Reading a nanobody interface on the methyltransferase RsmD

The surface this nanobody covers is a stretch of β-sheet with neighbouring helices and loops, where hydrophobic side chains lie among lysines and acidic residues. It belongs to RsmD, a bacterial 16S rRNA (guanine(966)-N(2))-methyltransferase. Every structure and outcome here is a model's prediction, untested by experiment.

Target sequence: MRIISGKYKGRKLTFTTNKQFRPTQDRIKESMFNIINSYCDGALVLDAFAGSGSLGLEALSRGAKHVVFIDKCVDYIKENISWIEEKEAVSFLKTSAISYLKKTDLKFDLIFLDPPWEQPDLFDLTLKAIFDFDILNSNGVIVCEHKKKMIEFDTYNCIKQVTYGQKMISLIKGNQ

Starting nanobody: EVQLVESGGGLVQAGGSLRLSCVASGITSRRTLNAWYRQPPGNERDWVATIVGEFASYADSVKGRFTVSRDNAKNTLYLQMNSLEPEDTATYYCWDVIRRIWGQGTLVTVSS

Here is the predicted structure of the unmutated complex.
């Protein structure tokens, strides 16, 4: 797993090899960022289920202003940010996404929502919390990585969906 | 223009306590002061603590001794420093995440 483009292109990321950790494959990440690249420059980014930090670090490499990494285990993120030139451009917090969303006073331009597969309820709960607590900036986007048969997004403004085998990437904006 | 002003530094004996403050001019609706850094003499600036919302994280070297907090009504970021050690001697800076600016710094000297 590596940074694909931008300031840190080619940096390899340390990650767990156990099956419960399923980072976005490089090919899916490349396609995702081709779609969302214009949201990265100058963005305040939330990586709500950070894992290794692959998605948040890619956004940082492509010009994001600041990335907040949230995970219950931050060991890999600590290692993977140790080489960042602007250390003030990243924050990491060992907490749950929902707990963070309830208490944060920041709003985000780009939110990655990639909860663990073994906890399917987390996707819906976190997505609802983002809107309930007004976490998304007016022109911001939520980038959801989820299983293909996942939910109908009738109550959300889903502006784009792309399928990769059994996975989908969905882009959700706020209602205007 | 926005300026950040740190205060509360000074000379303190090892084991003592200090409370640093950082006040930002021009901040109105967003609480964007979020971090403390320090620069020991002759060294690079190091991360000390970050607060995002109500959640705080700390460098391992200060964990358990330092507490970051924020008073949103006063646009003020605080760093409570307890059990100070000579290794904590540094110029302390606050950081505004949205404006990406540093304060001027406040010197903390911890004598043995």
């Amino acid at each position: 797993m590596r940074i694909i483009s931008g300031k840190y292109k080619g940096r390899k990321l340390t990650f767990t090899t156990n099956k419960q950790f399923r980072p976005t494959q490089d090919r899916i990440k490349e396609s995702m960022f081709n779609i969302i690249n214009s949201y990265c420059d100058g963005a305040l980014v939330l990586d709500a289920f950070a894992g290794s930090g692959s998605l948040g670090l890619e956004a940082l490499s492509r010009g994001a202003k600041h990335v907040v990494f949230i995970d219950k285990c931050v060991d890999y993120i600590k290692e993977n940010i140790s080489w960042i030139e602007e250390k003030e451009a990243v924050s990491f917090l060992k907490t749950s996404a929902i707990s963070y969303l309830k208490k944060t006073d920041l709003k985000f331009d780009l939110i990655f929502l990639d909860p663990p597969w073994e906890q399917p309820d987390l996707f819906d709960l976190t997505l609802k919390a983002i809107f309930d607590f007004d976490i998304l900036n007016s022109n911001g986007v939520i980038v959801c990585e989820h299983k293909k048969k996942m939910i109908e997004f009738d109550t959300y403004n889903c502006i784009k969906q792309v399928t990769y085998g059994q996975k989908m990437i969905s882009l959700i904006k706020g209602n205007q | 223009e926005v300026q950040l002003v740190e205060s509360g530094g000074g000379l303190v004996q090892a084991g003592g306590s200090l409370r640093l403050s950082c006040v930002a001019s021009g901040i109105t609706s967003r609480r964007t002061l979020n971090a403390w850094y320090r620069q020991p003499p002759g060294n690079e600036r190091d991360w000390v603590a970050t607060i995002v919302g109500e959640f705080a994280s700390y460098a391992d070297s200060v964990k358990g001794r330092f507490t970051v907090s924020r008073d949103n009504a006063k646009n003020t970021l605080y760093l409570q420093m307890n059990s100070l050690e000579p290794e904590d001697t540094a110029t302390y800076y606050c950081w505004d995440v949205i404006r990406r600016i540093w304060g001027q710094g406040t010197l903390v000297t911890v004598s043995s």

Residues are numbered sequentially along each chain, with no antibody scheme. Mutations are always in the binder, and each variant is made from and compared with the best design so far.

Problem. If S57→T in CDR2 and I98→T in CDR3 were adopted, would they be worth keeping?

Solution. No, predicted binding declines. S57 originally hydrogen-bonds to the backbone of target F92, while I98 grazes target L44 and K65. The variant cannot be placed reliably, and either threonine could be responsible.

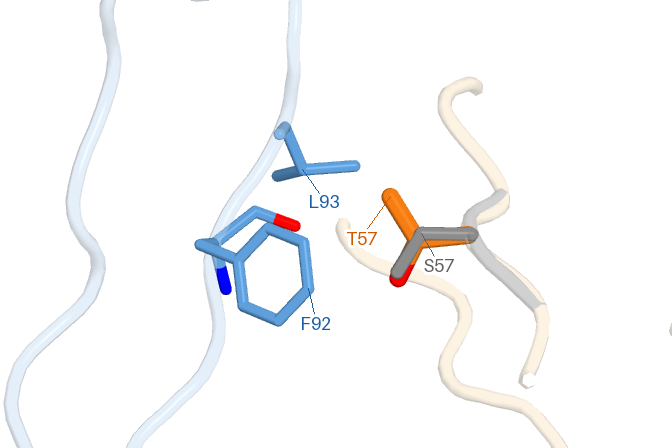
S57→T overlaid on the earlier pose near F92 and L93, with the old side chain gray, the new one orange and target residues blue. Dashes in these pictures mark polar contacts in a single prediction; a bond that most other predictions lack is treated as absent in the text.

Problem. How does E54→Y in CDR2 affect the binder?

Solution. It is predicted to underperform the starting design. E54 packs against target K103 and forms a salt bridge with it. Neutral tyrosine cannot supply that charge pairing, which may be why no dependable pose emerges.

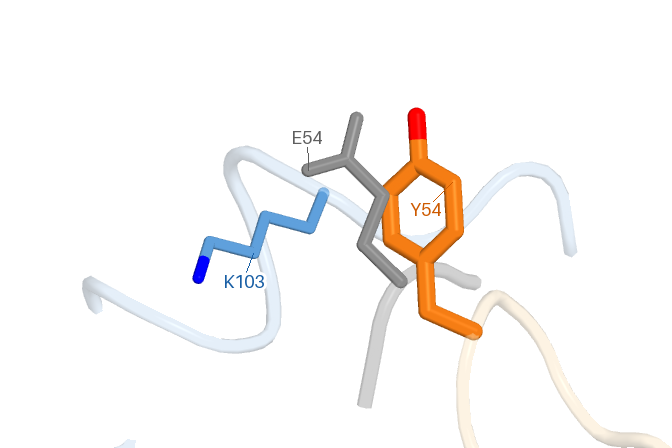
E54→Y beside target K103.

Problem. Would G53→N in CDR2 compromise the hold on the target?

Solution. Yes, a weaker hold is predicted. G53 sits lightly against target K103, T104 and D105, and with asparagine the pose becomes uncertain. The loop may need glycine's small size or backbone freedom.

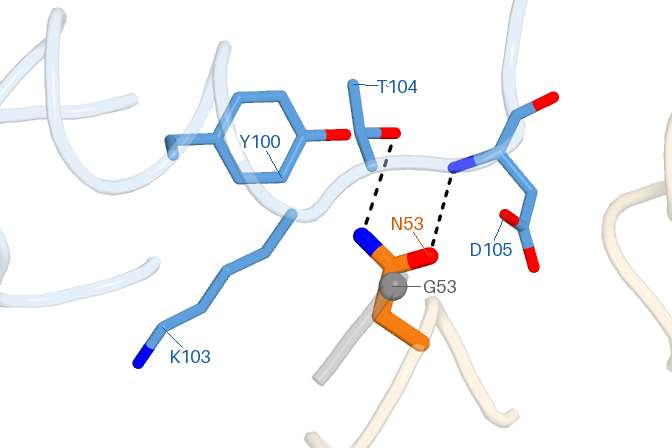
G53→N near target Y100, K103, T104 and D105.

Problem. Are F55→W in CDR2 and R100→Y in CDR3 worth keeping?

Solution. No, modelled binding falls. F55 rests on target L93, T95, S99, Y100 and K103. Binder R100 lies against target K65, hydrogen-bonds to its backbone and forms a salt bridge with target E86. The variant has no convincing placement; the larger ring, the lost charge or both could be responsible.

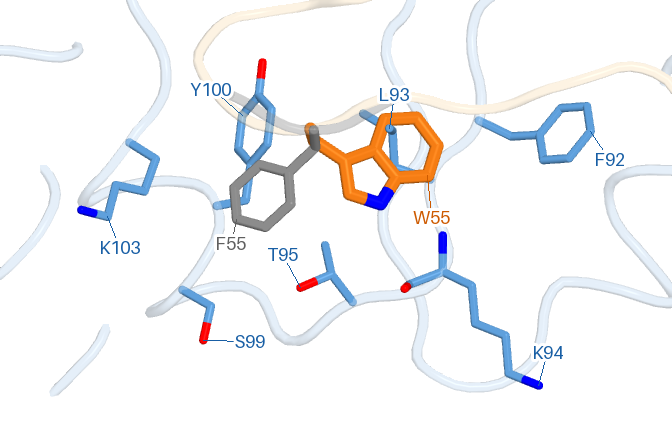
F55→W overlaid on the earlier pose near target L93, T95, S99, Y100 and K103.

Problem. How does a variant with T50→G and G53→R, both in CDR2, compare?

Solution. It is predicted to bind less well. T50 only brushes target S91, and with both mutations the pose is unresolved. A second setback involving position 53 fits a preference for glycine, though T50→G may contribute.

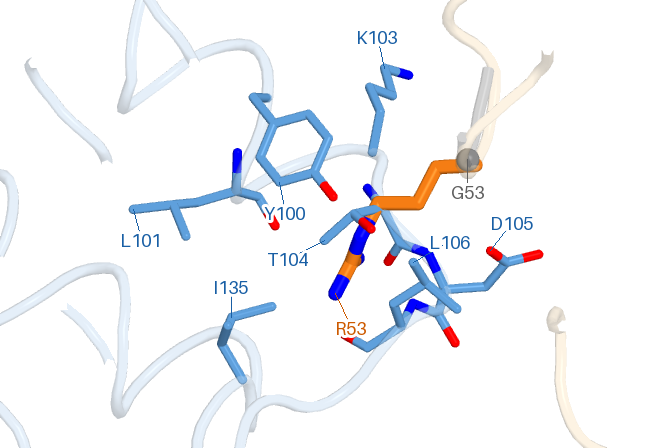
G53→R overlaid on the earlier pose near target Y100, K103, T104 and D105.

Problem. Would V52→S in CDR2 with I98→L in CDR3 loosen the hold?

Solution. Unlikely; the predicted hold tightens greatly, and both mutations are carried forward. V52 packs on target L93, Y100 and L106, whereas serine hydrogen-bonds to Y100. L98 settles against target L44 and L106, improving on isoleucine's glancing contact, and binder S57 gains packing on target F92. A polar partner for the tyrosine and a better-fitting hydrophobic shape may both help.

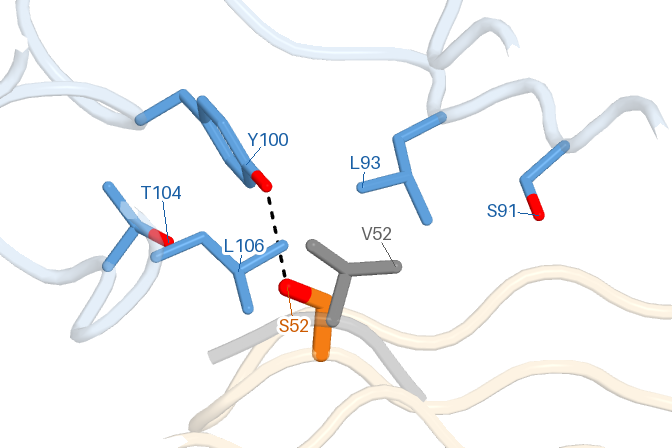
V52→S among target L93, Y100, T104 and L106.

Problem. Would V97→D in CDR3 be worth adopting?

Solution. No, predicted binding drops sharply. V97 packs against target H66, and the aspartate variant finds no reliable pose. A likely reason is that it replaces a nonpolar contact with a negative charge near target E88.

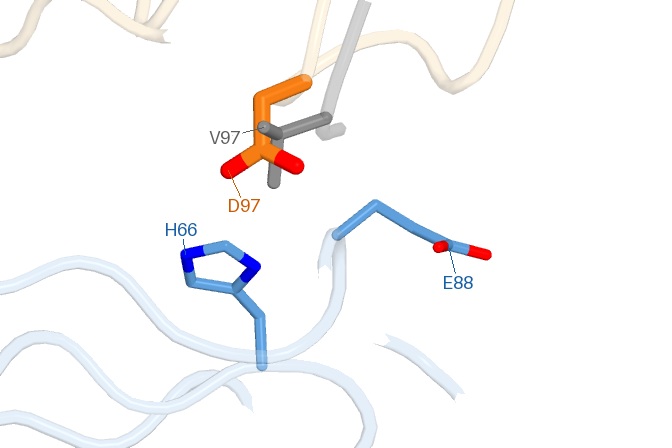
V97→D near target H66 and E88.

Problem. What does R31→Y in CDR1 do to binding?

Solution. It is expected to weaken it. In the best design so far, R31 lies against target K107; tyrosine merely skims target D105. Arginine's long, flexible chain may suit this charged loop better.

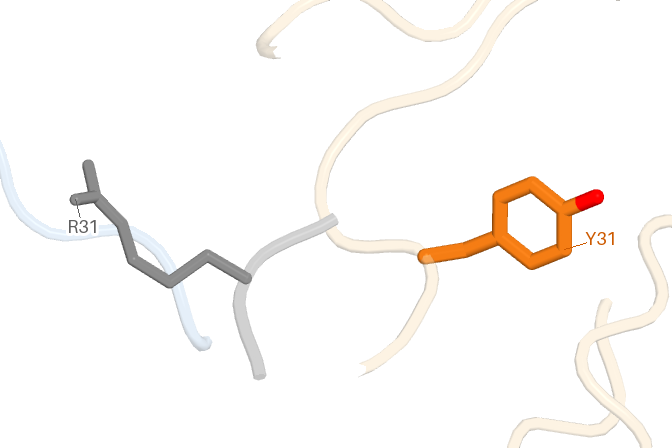
R31→Y, with the old binder overlaid on the new pose and no target residue close enough to draw.

Problem. Would R31→Y together with T50→L in CDR2 compromise the hold?

Solution. Unlikely; the computed hold stays about the same, and neither mutation is kept. Y31 again only skims target D105, but L50 packs on target L93, where threonine just brushed S91. Binder S52 trades its hydrogen bond to target Y100 for bonds to T104 and D105, and the G53 backbone also bonds to D105. Meanwhile, framework Y37 and W47 lose contacts with target K87 and F92. Since R31→Y alone is worse, leucine appears to compensate.

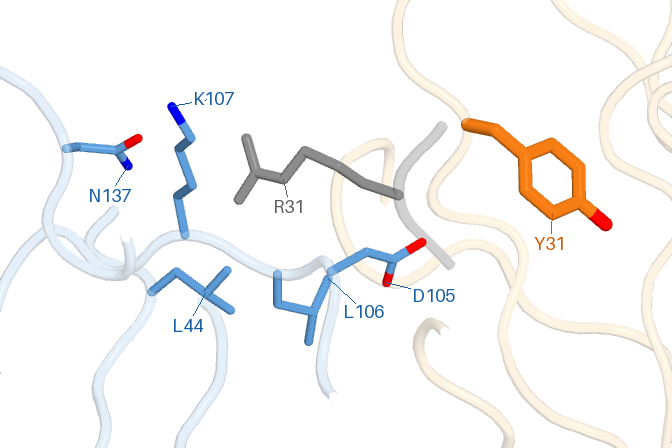
R31→Y near target D105, L106 and K107.

Problem. Do S52→R in CDR2 and L98→A in CDR3 merit keeping?

Solution. No, computed binding is much poorer. The model cannot settle on a pose without S52, which bonds to target Y100, and L98, which packs on target L44 and L106. Arginine may crowd its site, and alanine may leave a gap.

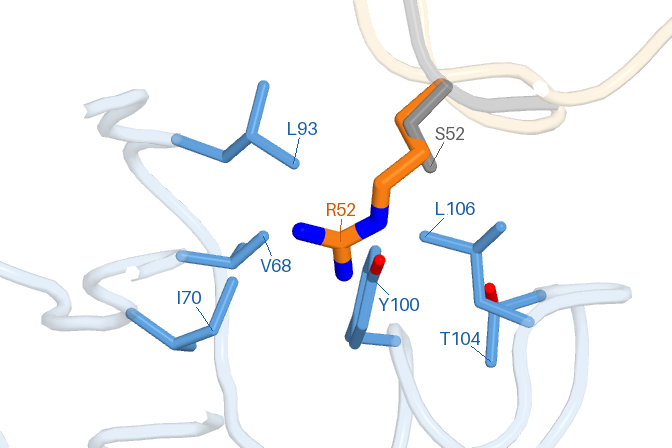
S52→R overlaid on the earlier pose near target L93, Y100, T104 and L106.

Problem. How does the binder fare with R31→V in CDR1 and S57→M in CDR2?

Solution. It is predicted to fall far short of the best design so far, and its placement is uncertain. Valine lacks the reach of R31 toward target K107, and methionine has no hydroxyl to bond with the backbone of target F92. Either loss could matter.

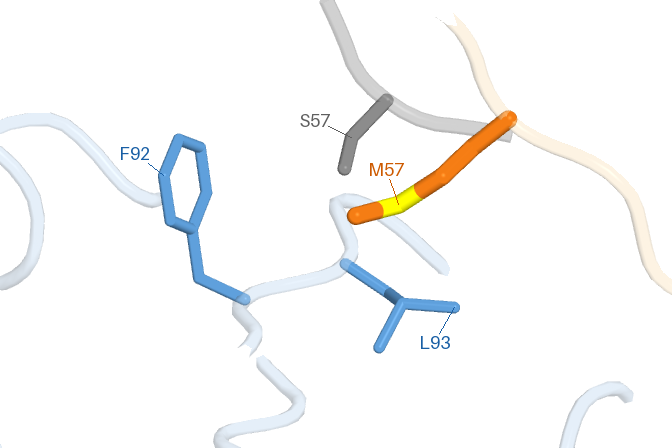
S57→M beside target F92 and L93.

Problem. Would L33→F in CDR1 with A56→T in CDR2 weaken the hold?

Solution. Unlikely; a tighter hold is predicted, and both are carried forward. L33 packs only on target L106, while phenylalanine spans H66, V68, S91 and L106. Position 56 grazes target L93 before and after, and binder S52 loses its bond to target Y100. The ring's broader coverage is the plausible cause, although it is not tested alone.

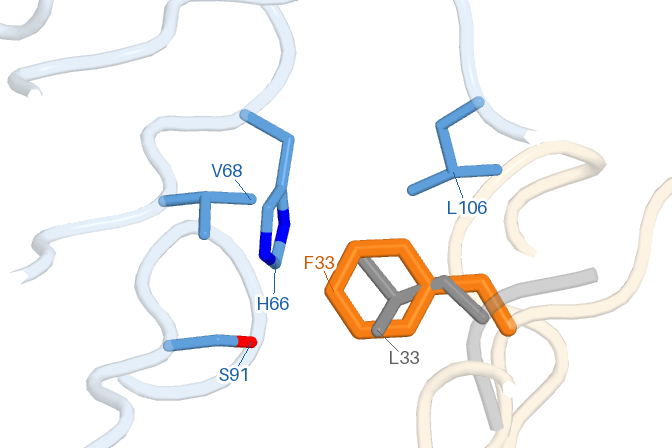
L33→F against target H66, V68, S91 and L106.

Problem. Is R100→F in CDR3 worth keeping?

Solution. No, predicted binding declines steeply, and no trustworthy pose remains. Phenylalanine can reproduce neither arginine's hydrogen bond to the backbone of target K65 nor its salt bridge with target E86. This single mutation suggests that those polar contacts are important.

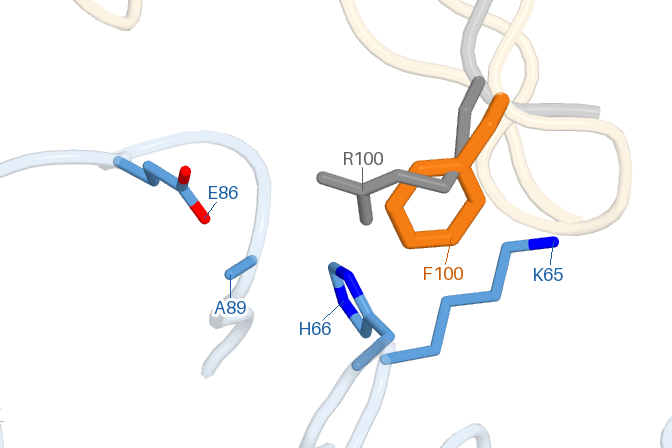
R100→F near target K65, H66 and E86.

Problem. How do F55→Y in CDR2 and L98→I in CDR3 affect the binder?

Solution. It is expected to perform far worse. Y55 keeps contact with target L93 and T95 but gives up Y100 and K103, while I98 still packs on target L106. Binder S52 gains a bond to target T104, but F33, Y37 and W47 lose contacts with target H66, K87 and F92, respectively. Either small change in shape may shift the whole binder.

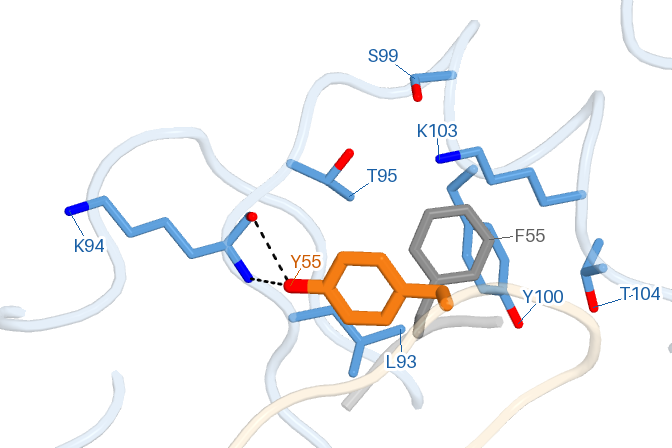
F55→Y near target L93, T95, Y100 and K103.

Problem. Would R30→K in CDR1 compromise the hold?

Solution. Unlikely; the predicted hold barely changes, and R30 stays. Both side chains are positive and make only marginal contact with target D105, so little seems to depend on the choice.

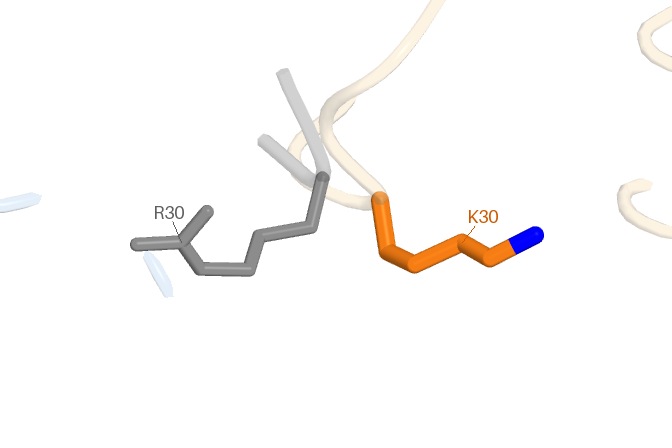
R30→K, with no target residue close enough to draw.

Problem. Would F33→L in CDR1 with S52→N in CDR2 be worth adopting?

Solution. No, modelled binding is far weaker. Where serine only grazes target Y100 and L106, N52 packs on both and hydrogen-bonds to Y100 and T104. However, L33 has no consistent contact, forfeiting the ring's four partners, and binder L98 leaves target L106. The lost packing seems to outweigh the new bonds.

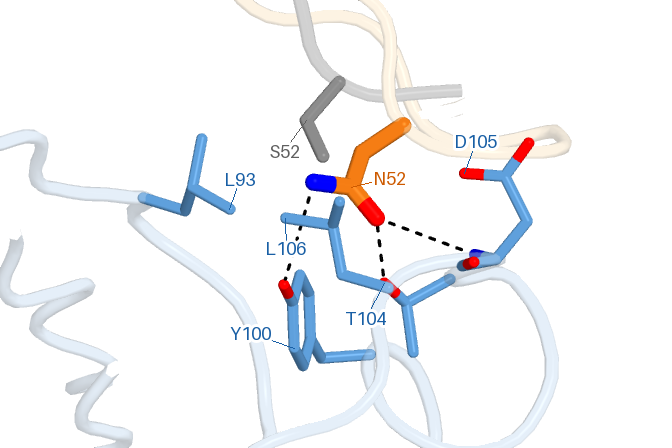
S52→N near target Y100, T104 and L106.

Problem. How does S52→E in CDR2 compare with the best design so far?

Solution. It is predicted to outperform it, and the mutation is kept. Glutamate replaces serine's light contacts with hydrogen bonds to target Y100 and T104 and packing on Y100 and L106. Its length and carboxylate appear well suited to those two hydroxyl-bearing residues. Asparagine reaches the same partners, but in a variant lacking F33, so charge is not shown to be essential.

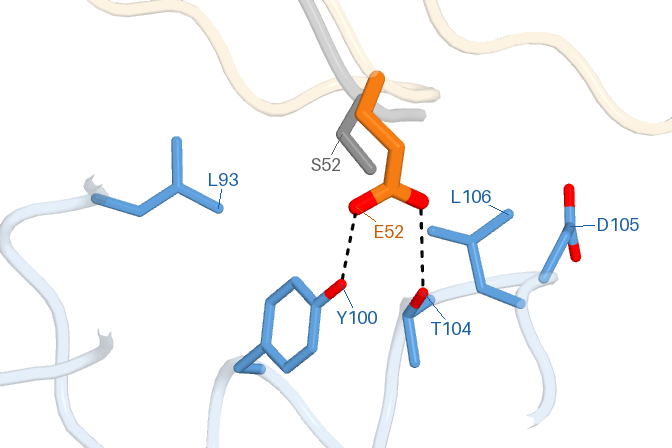
S52→E among target L93, Y100, T104 and L106.

This last variant is the best overall. It differs from the start by L33→F, V52→E, A56→T and I98→L, has a confidently modelled interface, and is predicted to bind far better.

Final nanobody: EVQLVESGGGLVQAGGSLRLSCVASGITSRRTFNAWYRQPPGNERDWVATIEGEFTSYADSVKGRFTVSRDNAKNTLYLQMNSLEPEDTATYYCWDVLRRIWGQGTLVTVSS

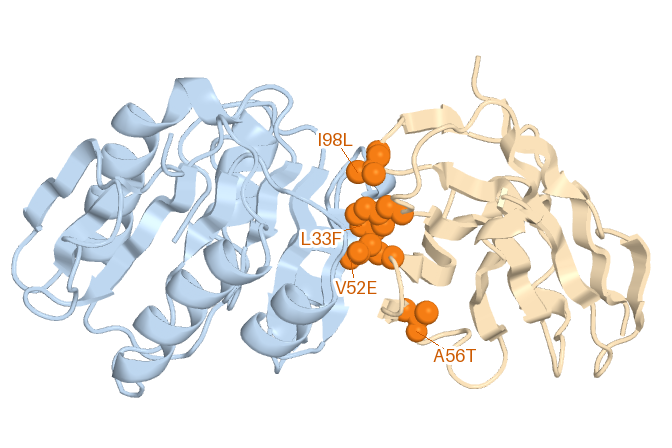
The final complex, with the target pale blue, the binder pale orange and side chains that differ from the start as orange spheres.

The predictions favor hydrophobic coverage of the target's sheet and nearby L106: binder F33 across H66, V68, S91 and L106, F55 on L93 and Y100, V97 on H66, and L98 on L106. Framework W47 covers target F92, while Y37, W95 and W102 gather around target E88.

Around that packing, they favor well-matched polar side chains: binder E52 for target Y100 and T104, E54 for K103, R100 for E86 and the K65 backbone, S57 for the F92 backbone, and R31 for D105. They argue against aspartate at binder position 97, aromatic replacements for the charges at 54 and 100, and enlarging G53. Shrinking F33 or L98 and enlarging F55 also look risky, although those changes appear only in paired mutations.